The starting design is a 72-residue minibinder that lays a β-sheet against its target, a PilZ domain-containing protein from Croceibacterium. Nothing here was measured experimentally: the structures and the effects on binding are all computational predictions.

Target sequence: MTLLVIRSNKRFAVRRSVTLRGGPPRRRGGLMIELSVEGCRISNADSNAYTVEQEVTVELDGGEKLPGFVRWAHDGFVGVRFASALRHVELANLLEVSRPPEYRVAVA

Starting design: SKEAERLLRIITERGYHIAKIGDFTVAFMYDEDTNRISAEMDNGKRVYDYNNLTKKEMLKKLEELLAEARAQ

A model of the two together, with the target as the first chain:
């Protein structure tokens, strides 16, 4: 069987601690591992605490707040679609601080 | 030009890039899976979004953007 690749916005690999607000009274931690203009993928999450279409806010440890909706949740992962797609500059700025330091290349 | 070639290399290798060109901050995105290149400048007021361009065509678009950004 040939797997067909569906065209989408590029997803960048990242590694950023986050808190998913909007679930049970306690905040839920996680690790953001993918980021695009339209959403993110969070690992190490209590995926059973979230339902599809639930309103959440992804809070990054630098203070950034990205409101969105749960797109799917299972097996310790939560997929979030942002309420508003990120502008290019917003995504690029998040990528500069969310990727491992050894991949940050000074460019003229 | 050499500048456009360097910019294209950075954009396609990283998938994104932020550059100051003239008085503008320009944010670039590139998706190798769909061969899509895009740029936003002037706080999102000018958006350029292209699919399936050849390398020469991408270089030409970058040259035009460099000239436009510096004419302001």
């Amino acid at each position: 069987m040939t797997l067909l690749v569906i065209r989408s916005n590029k997803r960048f690999a990242v590694r950023r601690s986050v808190t998913l607000r909007g679930g049970p009274p306690r905040r839920r931690g996680g690790l953001m591992i993918e980021l695009s203009v339209e959403g993110c993928r969070i690992s190490n999450a209590d995926s059973n605490a979230y339902t599809v279409e639930q309103e959440v806010t992804v809070e990054l440890d630098g203070g950034e707040k990205l409101p969105g909706f749960v797109r799917w949740a299972h097996d310790g992962f939560v997929g979030v679609r942002f309420a508003s797609a990120l502008r290019h500059v917003e995504l690029a700025n998040l990528l500069e601080v969310s990727r491992p330091p050894e991949y940050r290349v000074a460019v003229a | 030009s050499k500048e456009a070639e360097r910019l294209l290399r950075i954009i396609t290798e990283r998938g994104y890039h932020i550059a100051k060109i003239g008085d503008f901050t320009v944010a670039f995105m590139y998706d190798e899976d769909t061969n899509r290149i895009s740029a936003e400048m002037d706080n999102g007021k000018r958006v350029y979004d292209y699919n399936n361009l050849t390398k020469k065509e991408m270089l030409k678009k970058l040259e035009e953007l460099l000239a436009e950004a510096r004419a302001q």

The binder's Y16, I18, A27 and M29 cover a largely nonpolar patch formed by the target's F12 and a helix carrying H88, V89, L91, A92 and L95. Around it, the binder's R14 and E32 form salt bridges with target E96 and K10. The binder's Y16 also hydrogen-bonds to E96, S38 and E40 to H88, and N43 to R87, while I10 touches target V107. This design is the first parent sequence, and each mutation is judged against the parent of the moment.

What does S38N do? The binder's S38, on strand 3, hydrogen-bonds to target H88. Predicted affinity falls, and the mutant cannot be placed on the target with confidence. Asparagine can also form hydrogen bonds, but its longer side chain may not fit the spacing that suits serine.

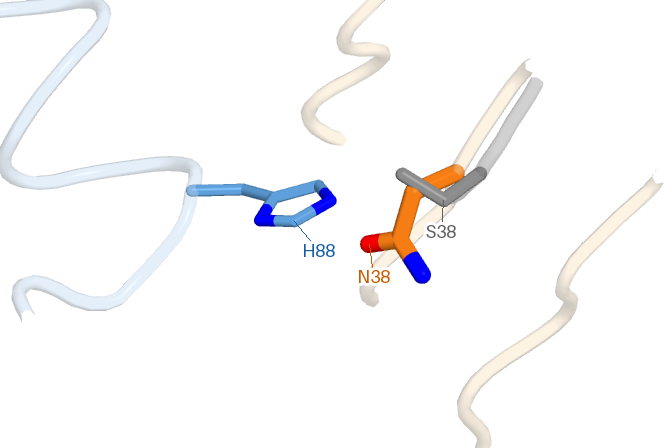
S38N overlaid on the parent's pose near H88, with the old side chain gray, the new one orange and target residues blue. Dashes in these pictures mark polar contacts in a single prediction; only those that persist from model to model count as bonds in the text.

How does A19L fare? The binder's A19 lies on strand 1 and has no lasting contact with the target. Predicted affinity is essentially unchanged, so the parent stays. Leucine finds no partner either, which probably explains the indifference, although the binder's D31 loses its contact with target K10.

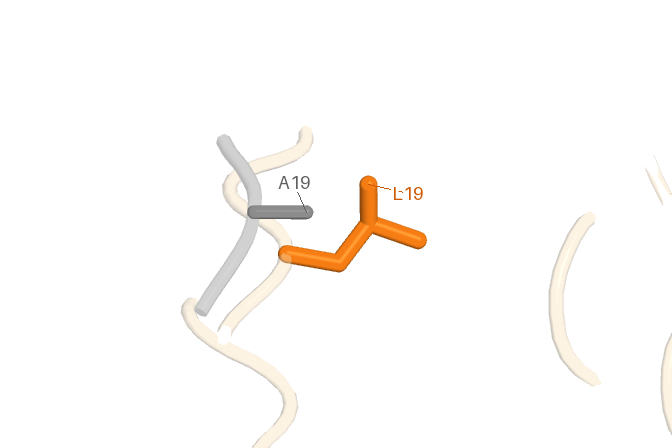
A19L, with no target residue near enough to draw.

What follows from A27I? On strand 2, the binder's A27 rests against target H88 and V89. The mutation is predicted to destabilize the complex, and no reliable binding arrangement emerges. A methyl group may be all that fits between the sheet and the target helix.

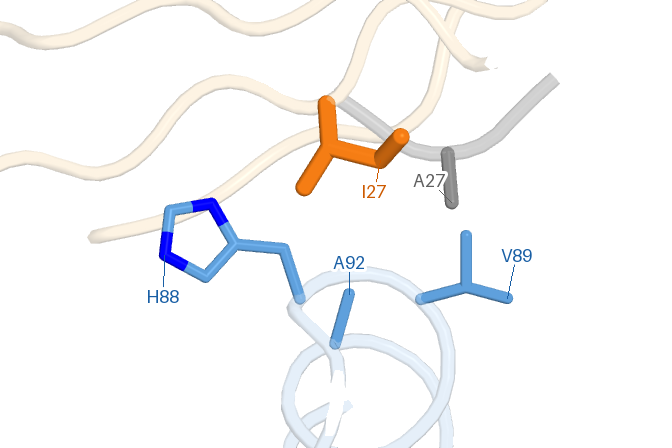
A27I beside target H88, V89 and A92.

What is the effect of T34M? The binder's T34 is a loop residue without a steady partner on the target. Predicted affinity holds about level, and the mutation is not kept. Methionine just grazes target I6, probably burying too little surface to matter.

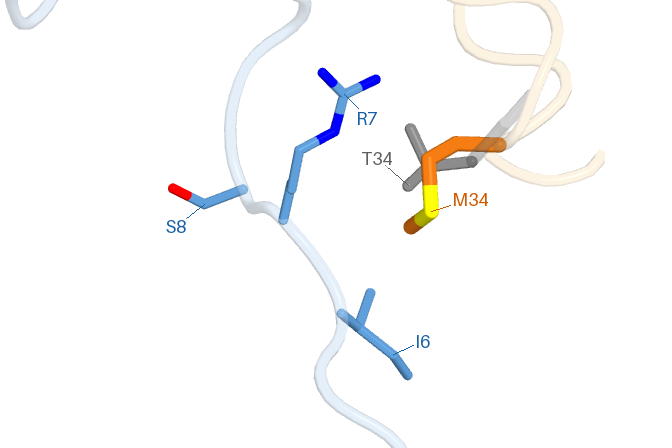
T34M with target I6, R7 and S8.

What happens with G44V? The binder's G44, in a loop, only brushes target R87. Predicted affinity falls, and the binder's position becomes uncertain. Glycine allows backbone angles that valine disfavors, so the cost may lie in the shape of the loop.

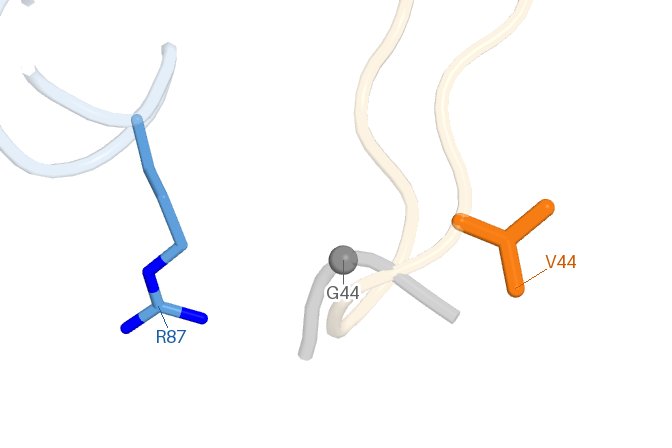
G44V overlaid on the parent's pose near target R87.

How does the complex respond to M29S? The binder's M29 reaches from strand 2 to target F12, H88, L91 and A92. The change is predicted to destabilize the complex, and it yields no trustworthy pose. A small, polar serine would probably leave this hydrophobic patch poorly covered.

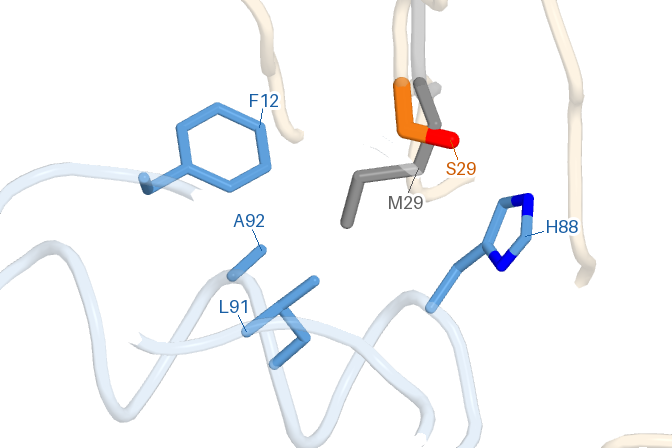
M29S overlaid on the parent's pose among target F12, H88, L91 and A92.

What comes of D31H? The binder's D31, also on strand 2, lies against target K10. Predicted affinity drops, with no dependable placement of the binder. Histidine removes a negative charge beside a lysine and adds a bulky ring, and either could be responsible.

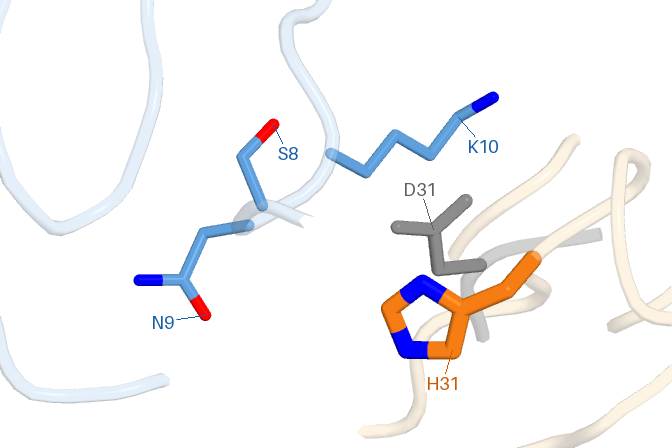
D31H overlaid on the parent's pose near target S8, N9 and K10.

What does A27P do? The alanine being replaced sits against target H88 and V89. Predicted affinity falls, and how the mutant would bind is unresolved. Proline lacks the backbone NH used to pair β-strands, so it may distort the sheet that faces the helix.

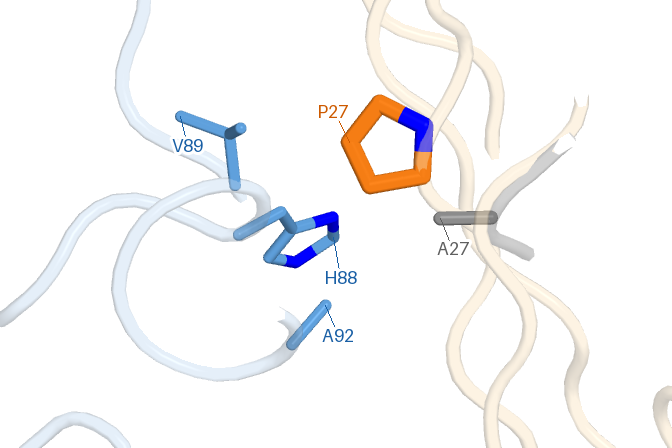
A27P beside target H88, V89 and A92.

How does M29I fare? The binder's methionine touches target F12, H88, L91 and A92. Predicted affinity rises sharply, and this design becomes the parent sequence. I29 keeps F12, H88 and L91, gives up A92 and gains K10, while the binder's E40 stops leaning on target R87. That exchange alone does not explain so large a gain. Isoleucine is less flexible than methionine and favors β-strands, so it may steady the sheet while preserving the hydrophobic cover that serine lacks.

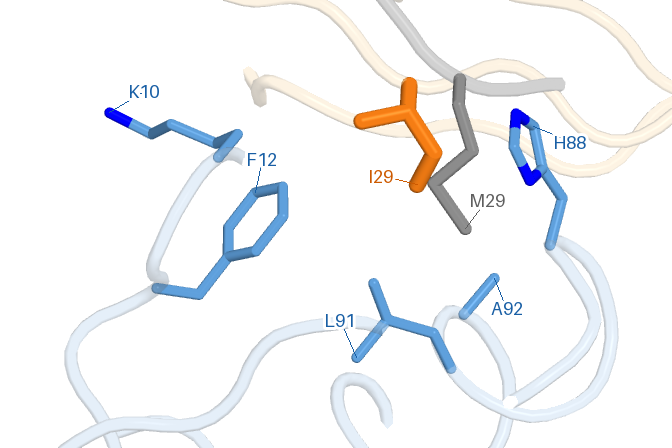
M29I with target K10, F12, H88, L91 and A92.

What is the effect of G44L on the new parent? The binder's loop glycine makes only glancing contact with target R87. The mutation is predicted to destabilize the complex severely. Leucine has no steady target contact. Elsewhere, the binder's E32 settles against K10, E40 touches R87 again and the D42 backbone hydrogen-bonds to R87, while E40 loses a hydrogen bond to H88. These shifts do not clearly account for the loss, but the valine and leucine results both suggest that the loop needs glycine's backbone freedom.

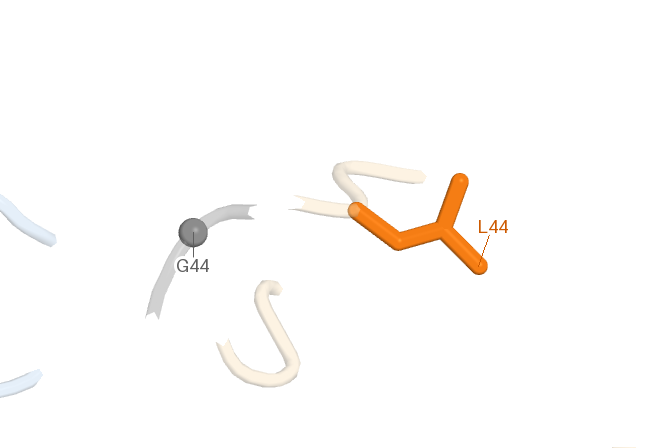
G44L, with the parent binder overlaid on the new pose and no target residue near enough to draw.

What happens with R6E? The binder's R6, on helix 1, has no persistent contact with the target. Predicted affinity barely moves, and the parent is retained. Glutamate makes no steady contact either, so this position seems too peripheral for a charge reversal to register.

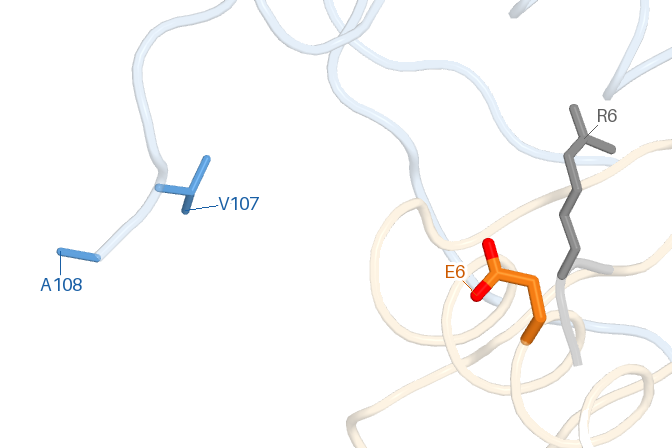
R6E with target V107 and A108.

What follows from I29W? The binder's I29 nestles among target K10, F12, H88 and L91. Predicted affinity falls steeply, and no convincing bound structure results. Tryptophan is hydrophobic, but its double ring is probably too large here. Taken with serine, methionine and isoleucine, it points to a site suited to a medium-sized aliphatic side chain.

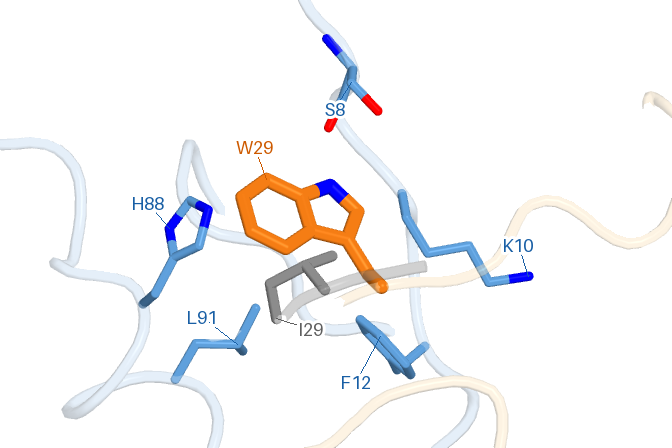
I29W overlaid on the parent's pose among target S8, K10, F12, H88 and L91.

How does the complex respond to E40Y? On strand 3, the binder's E40 lies against target H88 and hydrogen-bonds to its side chain and backbone. The mutation is predicted to stabilize the complex, so the parent sequence now carries M29I+E40Y. Tyrosine gives up those hydrogen bonds but still touches H88, reaches target R7 and S8, and hydrogen-bonds to the S8 backbone.

The binder also shifts on the target. The backbones of its G15 and Y30 gain hydrogen bonds to K10, and T25 meets V89, while I29 leaves H88 and L91 and D31 leaves K10. The gain probably reflects this reseating as well as the ring's ability to span the target's helix and N-terminal loop.

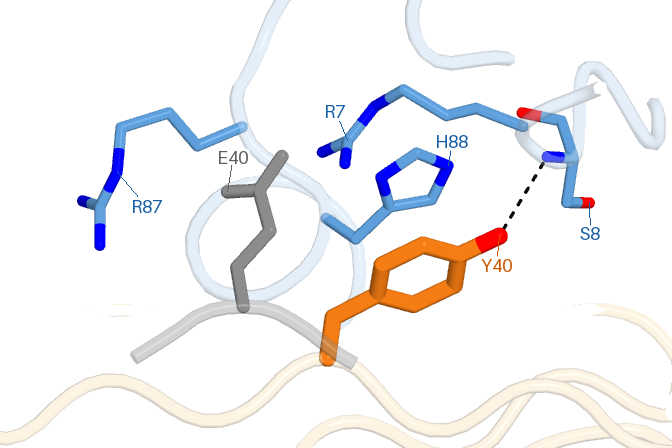
E40Y with target R7, S8, R87 and H88.

What does A27L do in this shifted pose? The binder's A27 still faces target H88 and V89. Predicted affinity plunges, and the binder has no well-defined position. Leucine, like isoleucine, probably crowds the helix. All three replacements are larger than alanine, consistent with a very close approach here.

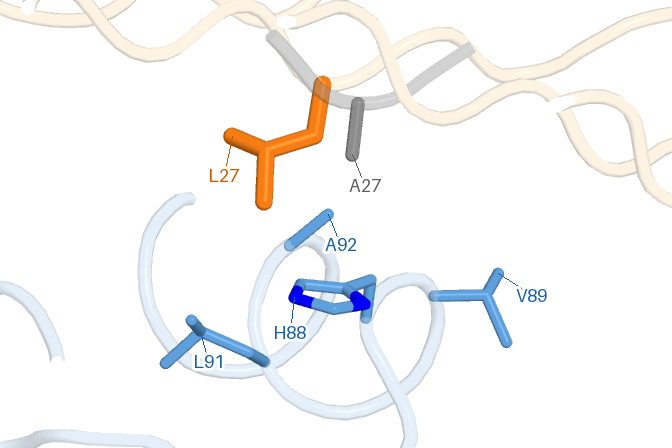
A27L beside target H88, V89, L91 and A92.

What comes of D49I? The binder's D49, on strand 4, forms a salt bridge with target R7. The change is predicted to destabilize the complex greatly, leaving the binding mode in doubt. Isoleucine cannot pair with the arginine's charge, which suggests that the bridge helps hold the target's N-terminal loop.

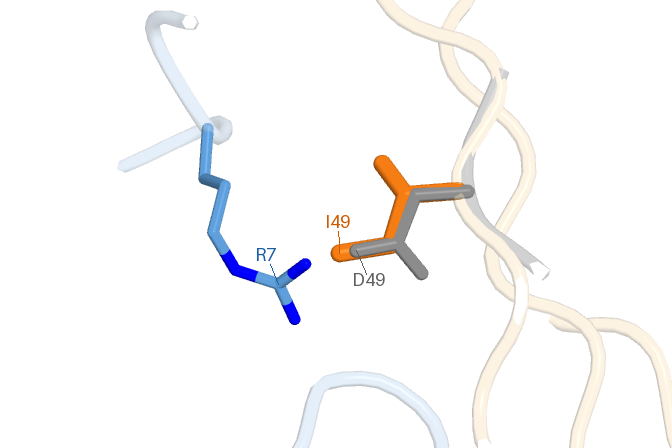
D49I overlaid on the parent's pose near target R7.

How does I18F fare? The binder's I18 extends from strand 1 to target A92. Predicted affinity falls a long way, and the modelled pose is unreliable. A rigid aromatic ring may not fit against this part of the helix.

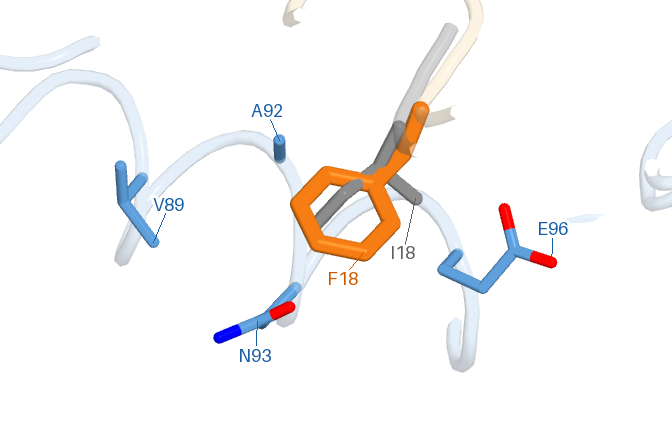
I18F with target V89, A92, N93 and E96.

And what about I18V, at the same contact with target A92? Here too the loss of predicted affinity is large, and no arrangement can be trusted. Valine keeps the branching but is a carbon shorter, and may fall short of A92. With both a larger and a smaller residue disfavored, the site appears to select for isoleucine's size and shape.

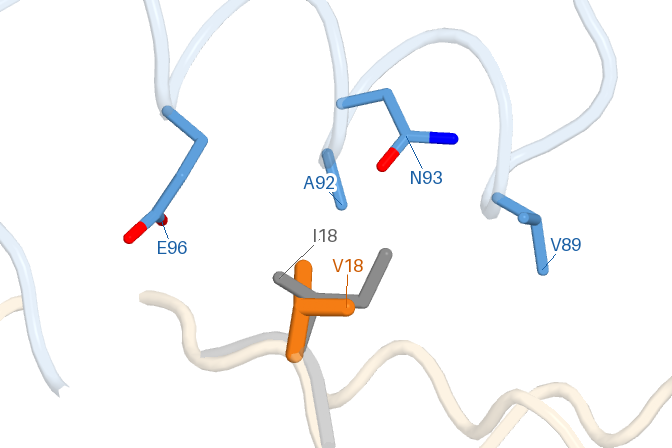
I18V overlaid on the parent's pose near target V89, A92, N93 and E96.

What is the effect of D42V? In this parent, the binder's D42 on strand 3 makes a salt bridge with target R87. The mutation is predicted to destabilize the complex strongly, and the binder's placement is uncertain. As with D49I, the likely cost is leaving a target arginine without its acidic partner.

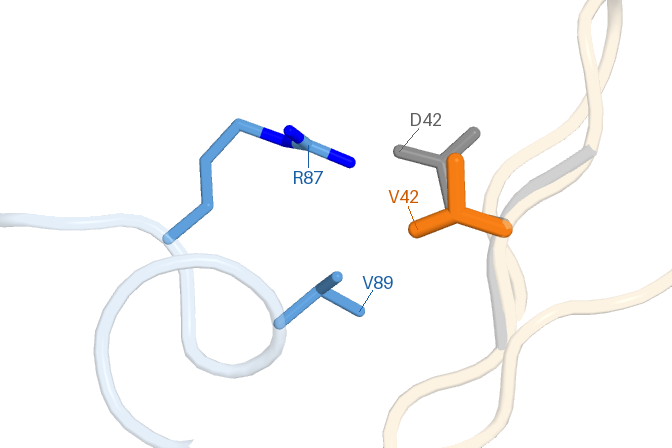
D42V overlaid on the parent's pose near target R87 and V89.

What happens with N51Y? The binder's N51 sits in a loop against target V5 and R7. Predicted affinity falls heavily, with no credible pose. Tyrosine may be too bulky beside the target's N-terminal loop, or the binder's own turn may depend on asparagine.

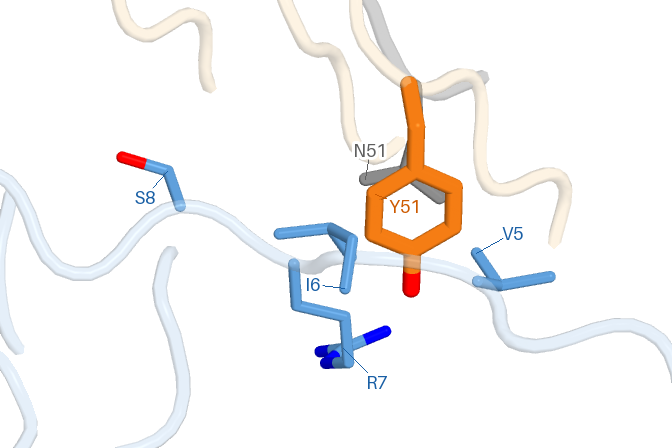
N51Y overlaid on the parent's pose near target V5, I6, R7 and S8.

The best design overall is M29I+E40Y, with a confidently modelled interface and a predicted affinity far above that of the starting design.

Final sequence: SKEAERLLRIITERGYHIAKIGDFTVAFIYDEDTNRISAYMDNGKRVYDYNNLTKKEMLKKLEELLAEARAQ

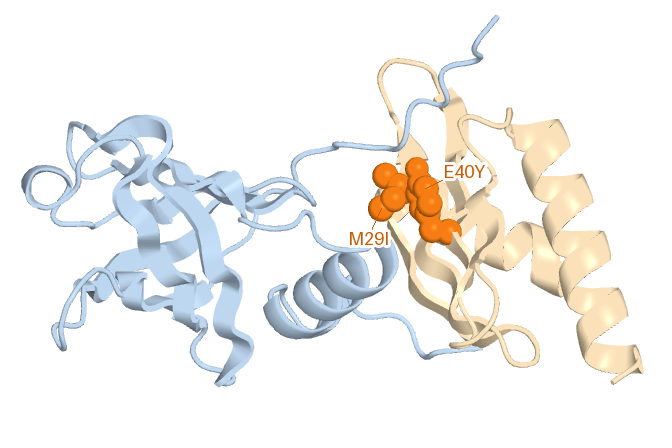
The whole final complex, with the target pale blue, the binder pale orange and the mutated side chains as orange spheres.

The predictions favor a closely fitted nonpolar face against the target's F12 and its helix from H88 to E96. On the binder, that means alanine at 27 against H88 and V89, isoleucine at 18 against A92, and isoleucine at 29, which ends up against S8, K10 and F12. Tyrosine at 40 links H88 to R7 and S8. The binder's Y16 covers F12, A92 and L95, though it was never varied.

Around this core, the predictions favor complementary charges: binder D42 for target R87 and D49 for R7, along with the untested pairs of E32 with K10 and R14 with E96. Hydrogen bonds from the binder's G15 and Y30 backbones to K10, and from N52 to the I6 backbone, further engage the target's N-terminal loop. The original S38, D31, G44 and N51 are each preferred to the replacements tried.

The changes to avoid are added bulk or proline at 27, a much smaller or larger residue at 29, resizing 18, replacing the glycine at 44, and trading the arginine-facing aspartates for hydrophobic residues. The mutations tried at 6, 19 and 34, which make little or no target contact, leave predicted affinity about where it was.